# Side-chain substitutions in a nanobody against a PASTA domain-containing protein

The site on this target, a PASTA domain-containing protein from an Erysipelotrichaceae bacterium, posed a mixed chemical problem. Aromatic and aliphatic side chains lay among lysines and asparagines, so a binder had to cover nonpolar surface without stranding polar groups. All structures and binding changes described here were computed rather than measured.

Target sequence: MPYISKKRATEYGYDNPNLQTIQVPDKYPITDAKRWLKENGYLYKNHRKTTNYNRFIQNDVIRGAQYYSKTLPNGIILTFQKF

Starting nanobody: EVQLVESGGGLVQAGDSLRLSCTASGRTIGIFEMAWFRQAPGKEREFVSVIGTFFGGTDYADSVRGRFSISADSAKNTVYLQMNSLKPEDTAVYYCAVEGPNVYGPYTDASSYNHWGQGTQVTVSS

Computed backbone of the complex, before any changes:
């Protein structure tokens, strides 16, 4: 996993659901996105550019999980997995 | 572990302005959005406004668009709701709410938020 350990998830309030991906629209400078992610404790070093986004994987896929996405007002997409 | 404290509510007359403040303390890392909701007597909490902590971005309920303005001071972990041209129908308890990475759903749904303040009363007399 990086499945977040139960202890760490509890510390951050991430028990359920599990944040799997952060997608940042590519109109935002990648260096600013990485800085914000770093400052806020998110994984920032490994990203994959897609047509419209830079994707920052936060956790491995959980086999059998249900996936949910939300779009923030600035166009950022968060994808969560719940098992 | 995050705590939210609202302030700035009061009794005003129609047409007046008020500015609400919401200060976050405790564990504030990982918060993506801070929002204002309101609840009038006998009604459900309704979305008022939201601001993103990640690259900004704002949205407003149609009933307040153009009259209310949300802003943030990240150095103070504080979000403000400037309420102009207040109407009696704006009377409600106003709540500040935050969404962390452990909650999902539309930012307009109260069920999307897992941390709430105590509320501050705004009363607008005609």

Residues are numbered sequentially along each chain, not by an antibody scheme. Each candidate was built from and compared with the current lead, initially this nanobody.

## E33F and V50E

Swapping in E33F and V50E left a weaker predicted binder. In CDR1, E33 had formed a salt bridge with target K70, and both it and CDR2 residue V50 had rested against target P73. The candidate could not be placed reliably. Losing an ion pair or putting a charge beside proline could each have been costly.

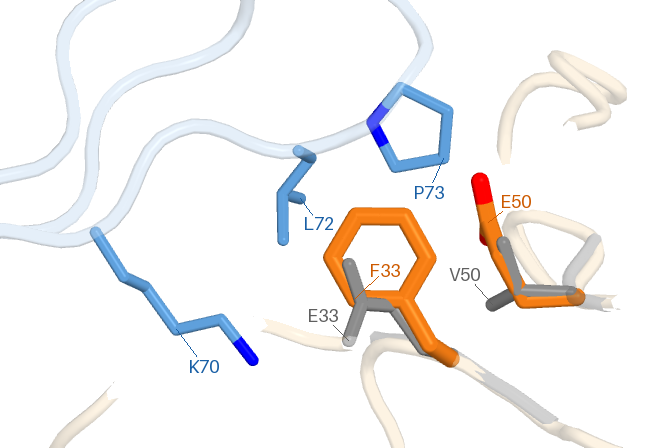
E33F and V50E laid onto the earlier pose near target K70, L72 and P73, with old side chains gray, new ones orange and target residues blue. Dashes in these pictures mark polar contacts in a single prediction; a bond that most other predictions lack is treated as absent in the text.

## F54I

Once F54I was introduced in CDR2, predicted binding was neither tighter nor weaker, and the lead was retained. F54 had lain against target V24, W36, L37 and I76, with a backbone hydrogen bond to N74. In a shifted pose, isoleucine met target I4 and N40 instead, apparently an even trade.

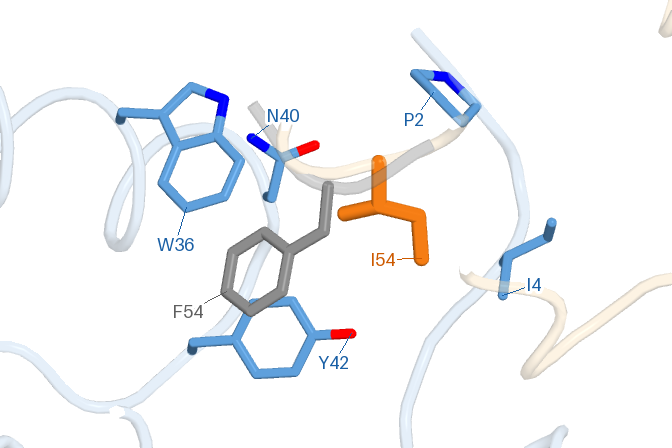
F54I near target I4, W36 and N40, with the old binder laid onto the new pose.

## N102R

As a variant of the current lead, N102R was a weaker predicted binder. This CDR3 asparagine had only grazed target D15, N16, P17 and F80. Arginine might have paired with D15, but no dependable pose emerged, and the contacts left the loss unexplained.

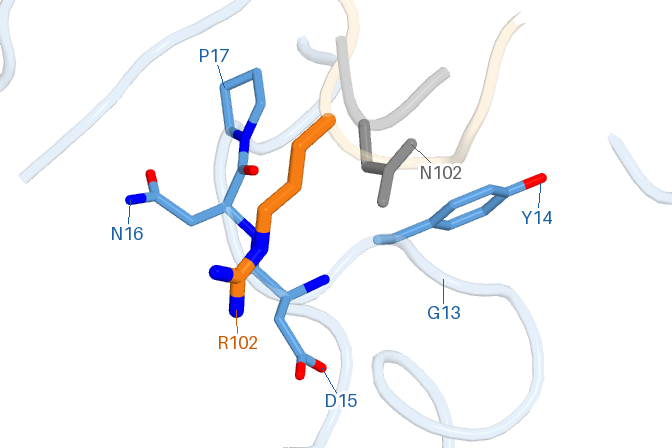
N102R laid onto the earlier pose near target D15, N16 and P17.

## F54Y

With F54Y, computed binding came out weaker than for the current lead. The candidate's placement was uncertain. Tyrosine adds only a hydroxyl, which may have been hard to fit or satisfy among target V24, W36, L37 and I76.

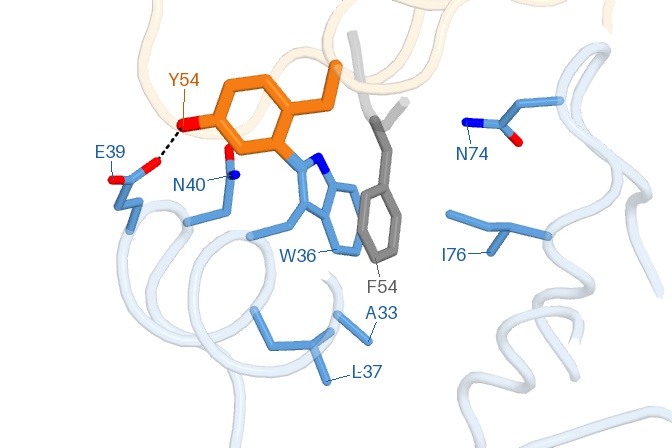
F54Y near target W36, L37, N40 and I76.

## F55G

Carrying F55G, the nanobody was predicted to bind better and became the current lead. The CDR2 ring had contacted target Y28, D32 and A33, whereas glycine merely brushed W36 and N74. The pose shifted, bringing binder F32 onto target F80, T53 onto N40 and F54 onto L72. Less bulk and a more flexible backbone may have helped these neighbors settle.

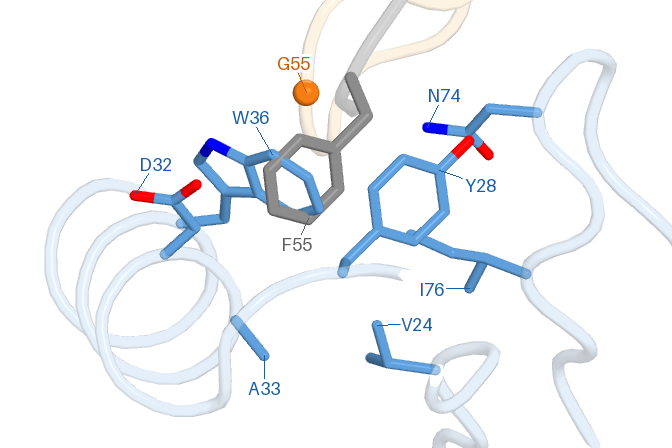
F55G near target Y28, D32, A33 and W36.

## E33L and E99D

E33L with E99D probably improved binding in the model, and both were carried forward. E33 gave up its salt bridge with target K70, and leucine lay against L72 and P73, a reasonable nonpolar match. In CDR3, E99 had by then lacked a stable partner, and D99 only skimmed K70. The pose also moved, and neither substitution could be credited alone.

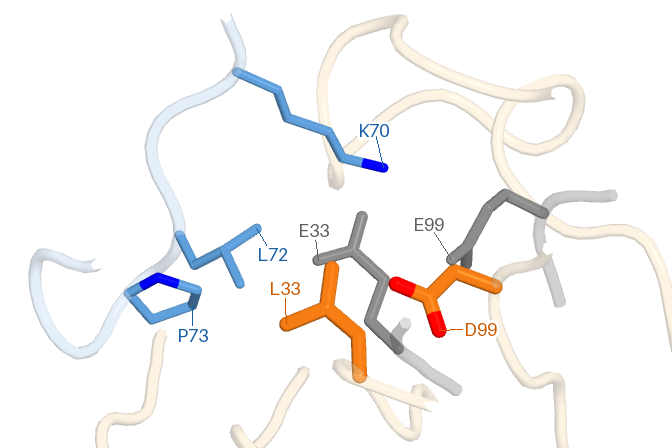
E33L and E99D near target K70, L72 and P73.

## F32P and S112G

Swapping in F32P and S112G left a far weaker predicted binder. CDR1 residue F32 had engaged target I22, W36, Y42, L72 and L78, while proline scarcely reached L72. In CDR3, S112G removed only a glancing contact with target K70. Loss of the aromatic ring was the likelier cause, though it was not tested separately.

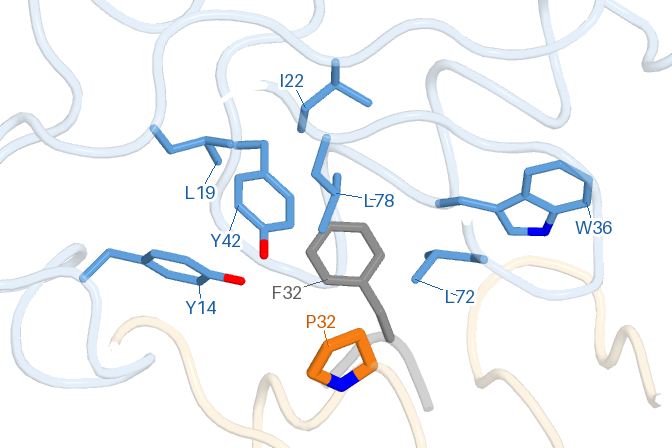
F32P near target I22, W36, Y42, L72 and L78.

## T53S and Y107F

Once T53S and Y107F were introduced, modelled binding was essentially unchanged, and neither was kept. CDR2 residue T53 had made a backbone hydrogen bond to target W36, which binder F54 took over in the shifted pose. In CDR3, F107 covered target L72 and P73 as tyrosine had, suggesting that the hydroxyl contributed little.

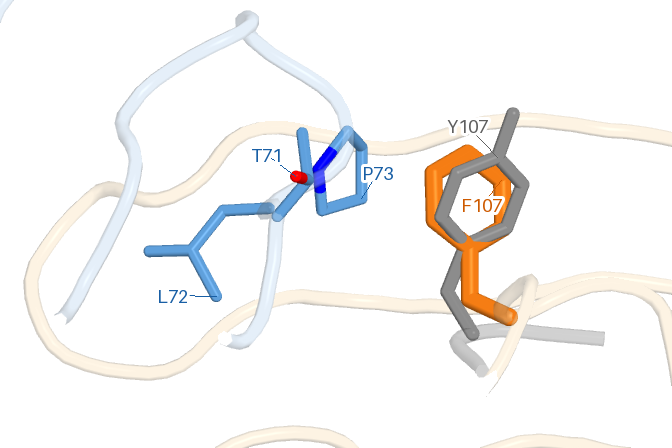
Y107F near target T71, L72 and P73.

## F54H

F54H was predicted to be as effective as the current lead, which stayed in place. F54 had contacted target Y28, D32, A33, W36 and I76. The more polar histidine met target Y12 and made a backbone hydrogen bond to W36 in a different pose, so the tie did not show that it suited the original site.

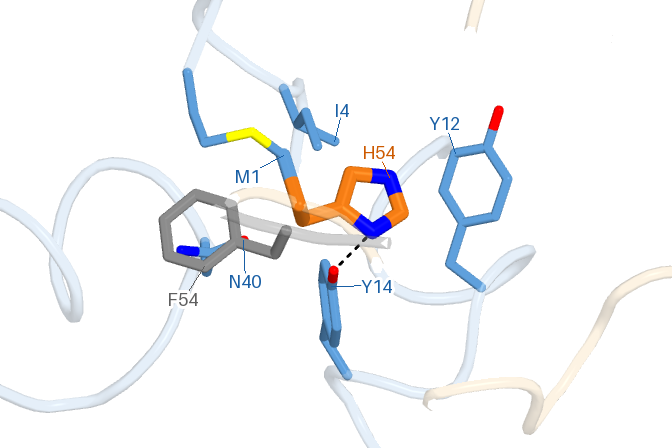
F54H near target I4, Y12 and Y14, with the old binder laid onto the new pose.

## G30S

With G30S in CDR1, predicted binding came out stronger, giving a new lead. Glycine had formed backbone hydrogen bonds to target N40 and Y42, whereas serine lightly touched N16 and K70. These local contacts did not explain the gain. It may have come from the shifted pose, in which binder F32 met target F80, V50 met P73 and F54 met N40.

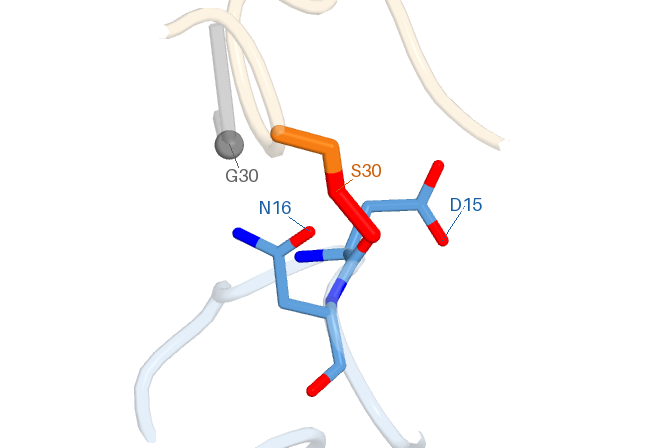
G30S near target D15 and N16, with the old binder laid onto the new pose.

## S30G and G57N

Carrying S30G and G57N, the nanobody was predicted to bind worse. Position 30 remained marginal. In CDR2, N57 turned a faint contact with target P73 and N74 into close packing and a hydrogen bond to the N74 backbone. However, binder V50 left P73 and G55 lost its own bond to N74. Reversing the earlier serine gain may also have contributed.

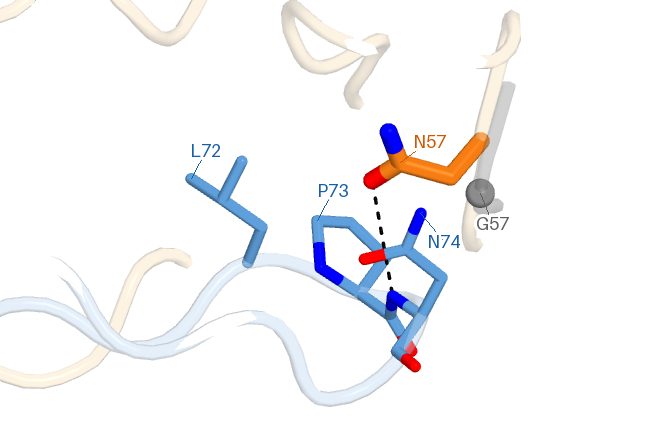
G57N near target L72, P73 and N74.

## G55F

G55F probably impaired binding in the model. The restored ring contacted target Y28, D32, A33, W36 and I76, but the backbone hydrogen bond from G55 to target N74 disappeared and binder F54 left N40. Glycine was again favored, suggesting that loop geometry mattered more here than side-chain coverage.

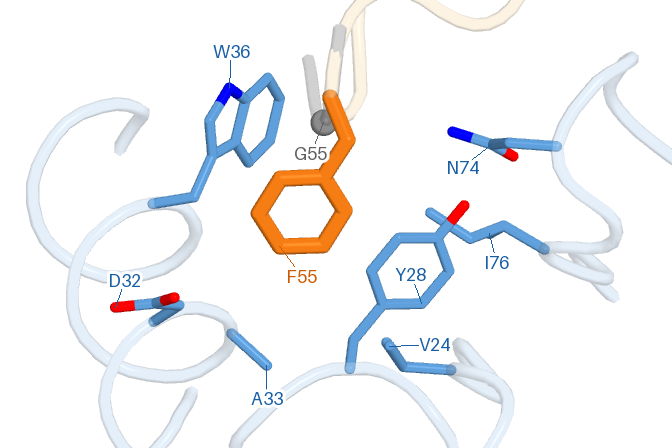
G55F near target Y28, D32, A33, W36 and I76.

## F32Y and G56L

Swapping in F32Y and G56L left a much weaker predicted binder. Y32 kept the ring's contacts with target L78 and F80. In CDR2, G56 had only grazed target N74, while leucine pressed against N74 and W36. Binder F54 and G55 both lost their backbone hydrogen bonds to N74. Crowding in this loop was a plausible cause, but so was a hydroxyl on a nonpolar patch.

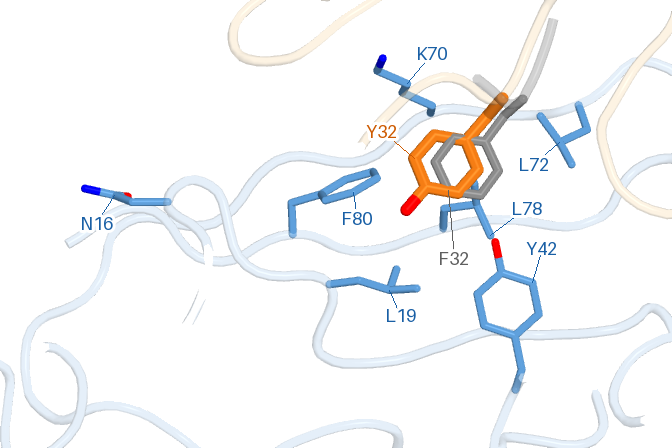
F32Y near target Y42, L72, L78 and F80.

## G100V and Y104R

Once G100V and Y104R were introduced in CDR3, computed binding became far weaker. Valine lacked the backbone hydrogen bond that G100 had made to target K70. Y104 had spanned target Y68, K70 and F80, but arginine retained only Y68 and brought positive charge near a lysine. Either substitution could have driven the loss.

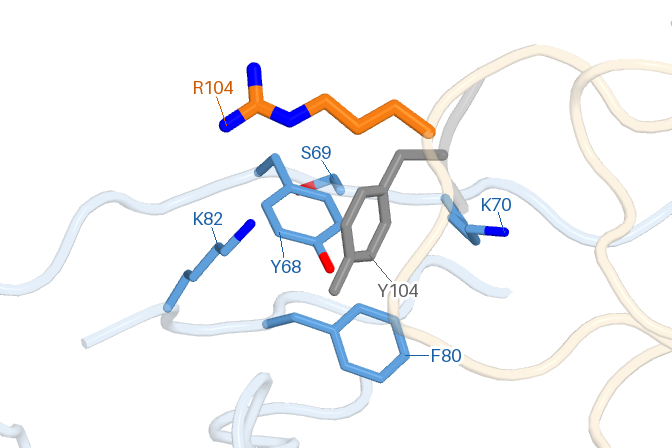
Y104R near target Y68, K70, F80 and K82.

## D99F and G105K

The CDR3 pair D99F and G105K gave an equally effective predicted binder and was not kept. D99, by then in a salt bridge with target K70, became a ring against L72. G105 had brushed target S69, and lysine found no lasting partner. Because the pose differed, the tie said little about the salt bridge's value.

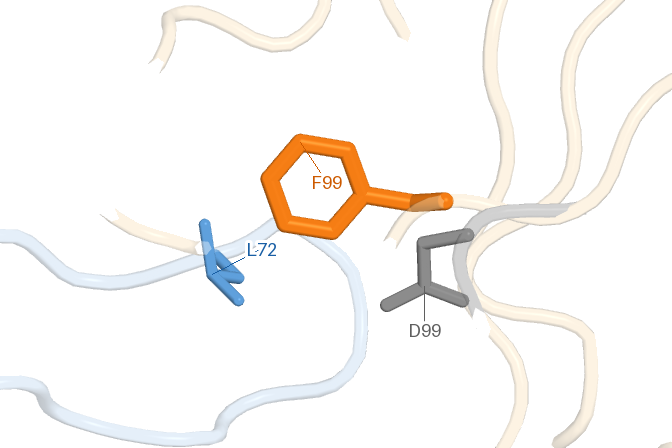
D99F near target L72, with the old binder laid onto the new pose.

## G100P

With G100P, predicted binding came out far weaker than for the current lead. The backbone hydrogen bond to target K70 vanished, and in the shifted pose binder Y104 left K70, F32 left F80 and F54 left L72. Proline restricts the backbone and lacks an amide hydrogen. Since valine also lost this bond, the close approach probably depended on glycine.

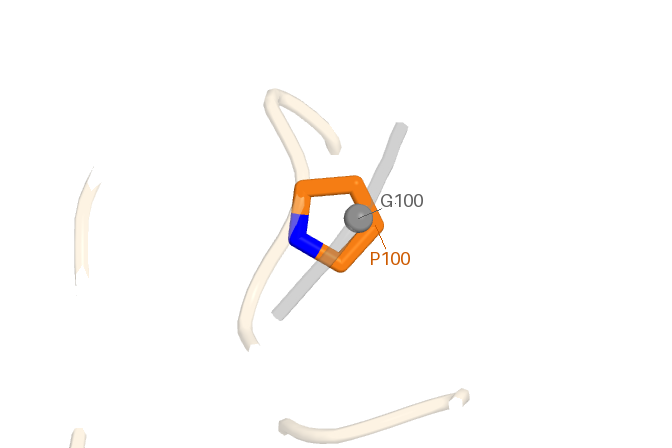
G100P with the old binder laid onto the new pose, where no target residue is close enough to be drawn.

## F54L and P101H

Carrying F54L and P101H, the nanobody was predicted to bind better and took the lead. Leucine kept the contacts with target N40, Y42 and I76 and the backbone hydrogen bond to N74, while exchanging L72 for I22, W36 and L37. Its branched shape may have fitted this largely nonpolar pocket better. In CDR3, H101 reached target P17, where proline had made no consistent contact. The gain belonged to the pair.

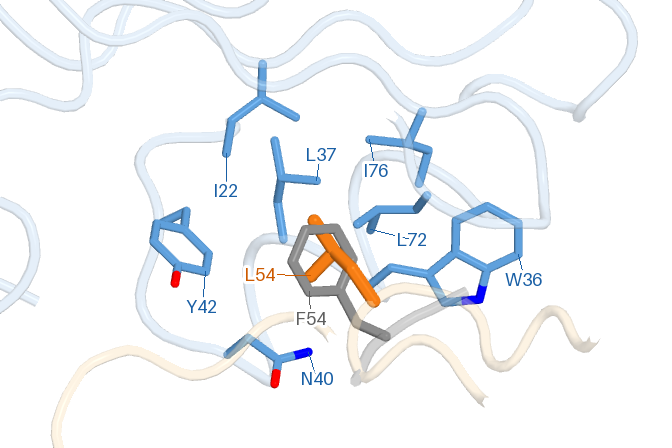
F54L near target I22, W36, L37, N40, Y42 and I76.

## L54G and V103A

L54G with V103A probably impaired binding severely in the model, and no trustworthy pose was found. Glycine removed the side chain that had sat among target I22, W36, L37, Y42 and I76. CDR3 residue V103 had only skimmed target K70, making position 54 the likelier source of the loss.

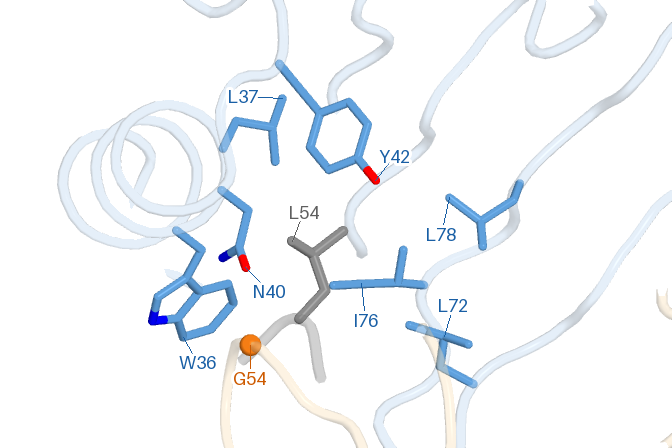
L54G laid onto the earlier pose near target W36, L37, Y42 and I76.

## The final design

The best design carried G30S, E33L, F54L, F55G, E99D and P101H. It was predicted to bind far better than the starting nanobody, with a confidently modelled interface.

Final sequence: EVQLVESGGGLVQAGDSLRLSCTASGRTISIFLMAWFRQAPGKEREFVSVIGTLGGGTDYADSVRGRFSISADSAKNTVYLQMNSLKPEDTAVYYCAVDGHNVYGPYTDASSYNHWGQGTQVTVSS

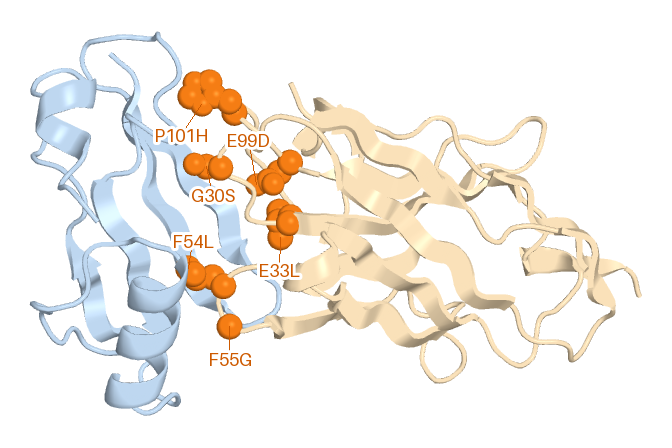
The final complex, with the target pale blue, the binder pale orange and side chains that differ from the start as orange spheres.

## What the target favored

The predictions favored nonpolar side chains across the core of the site. Binder L54 sat among target I22, W36, L37 and I76, and F32 lay against Y42, L78 and F80. Binder L33, V50 and Y107 covered the target's L72–P73 ridge, where phenylalanine also appeared acceptable at 107. The aromatic Y104 spanned target Y68, K70 and F80.

Polar contacts framed this core. Binder D99 formed a salt bridge with target K70, S30 hydrogen-bonded to N16, and H101 rested against P17. The backbones of binder L54 and G100 bonded to target N74 and K70, respectively. Glycine was favored at binder positions 55 and 100, probably because it let the loops approach closely.

Single substitutions argued against tyrosine at binder position 54, phenylalanine at 55, proline at 100 and arginine at 102. Paired substitutions suggested, less directly, avoiding replacement of F32 or Y104, bulk at 56, or removal of the side chain at 54. Added contacts did not reliably improve predicted binding when they came at the expense of backbone hydrogen bonds.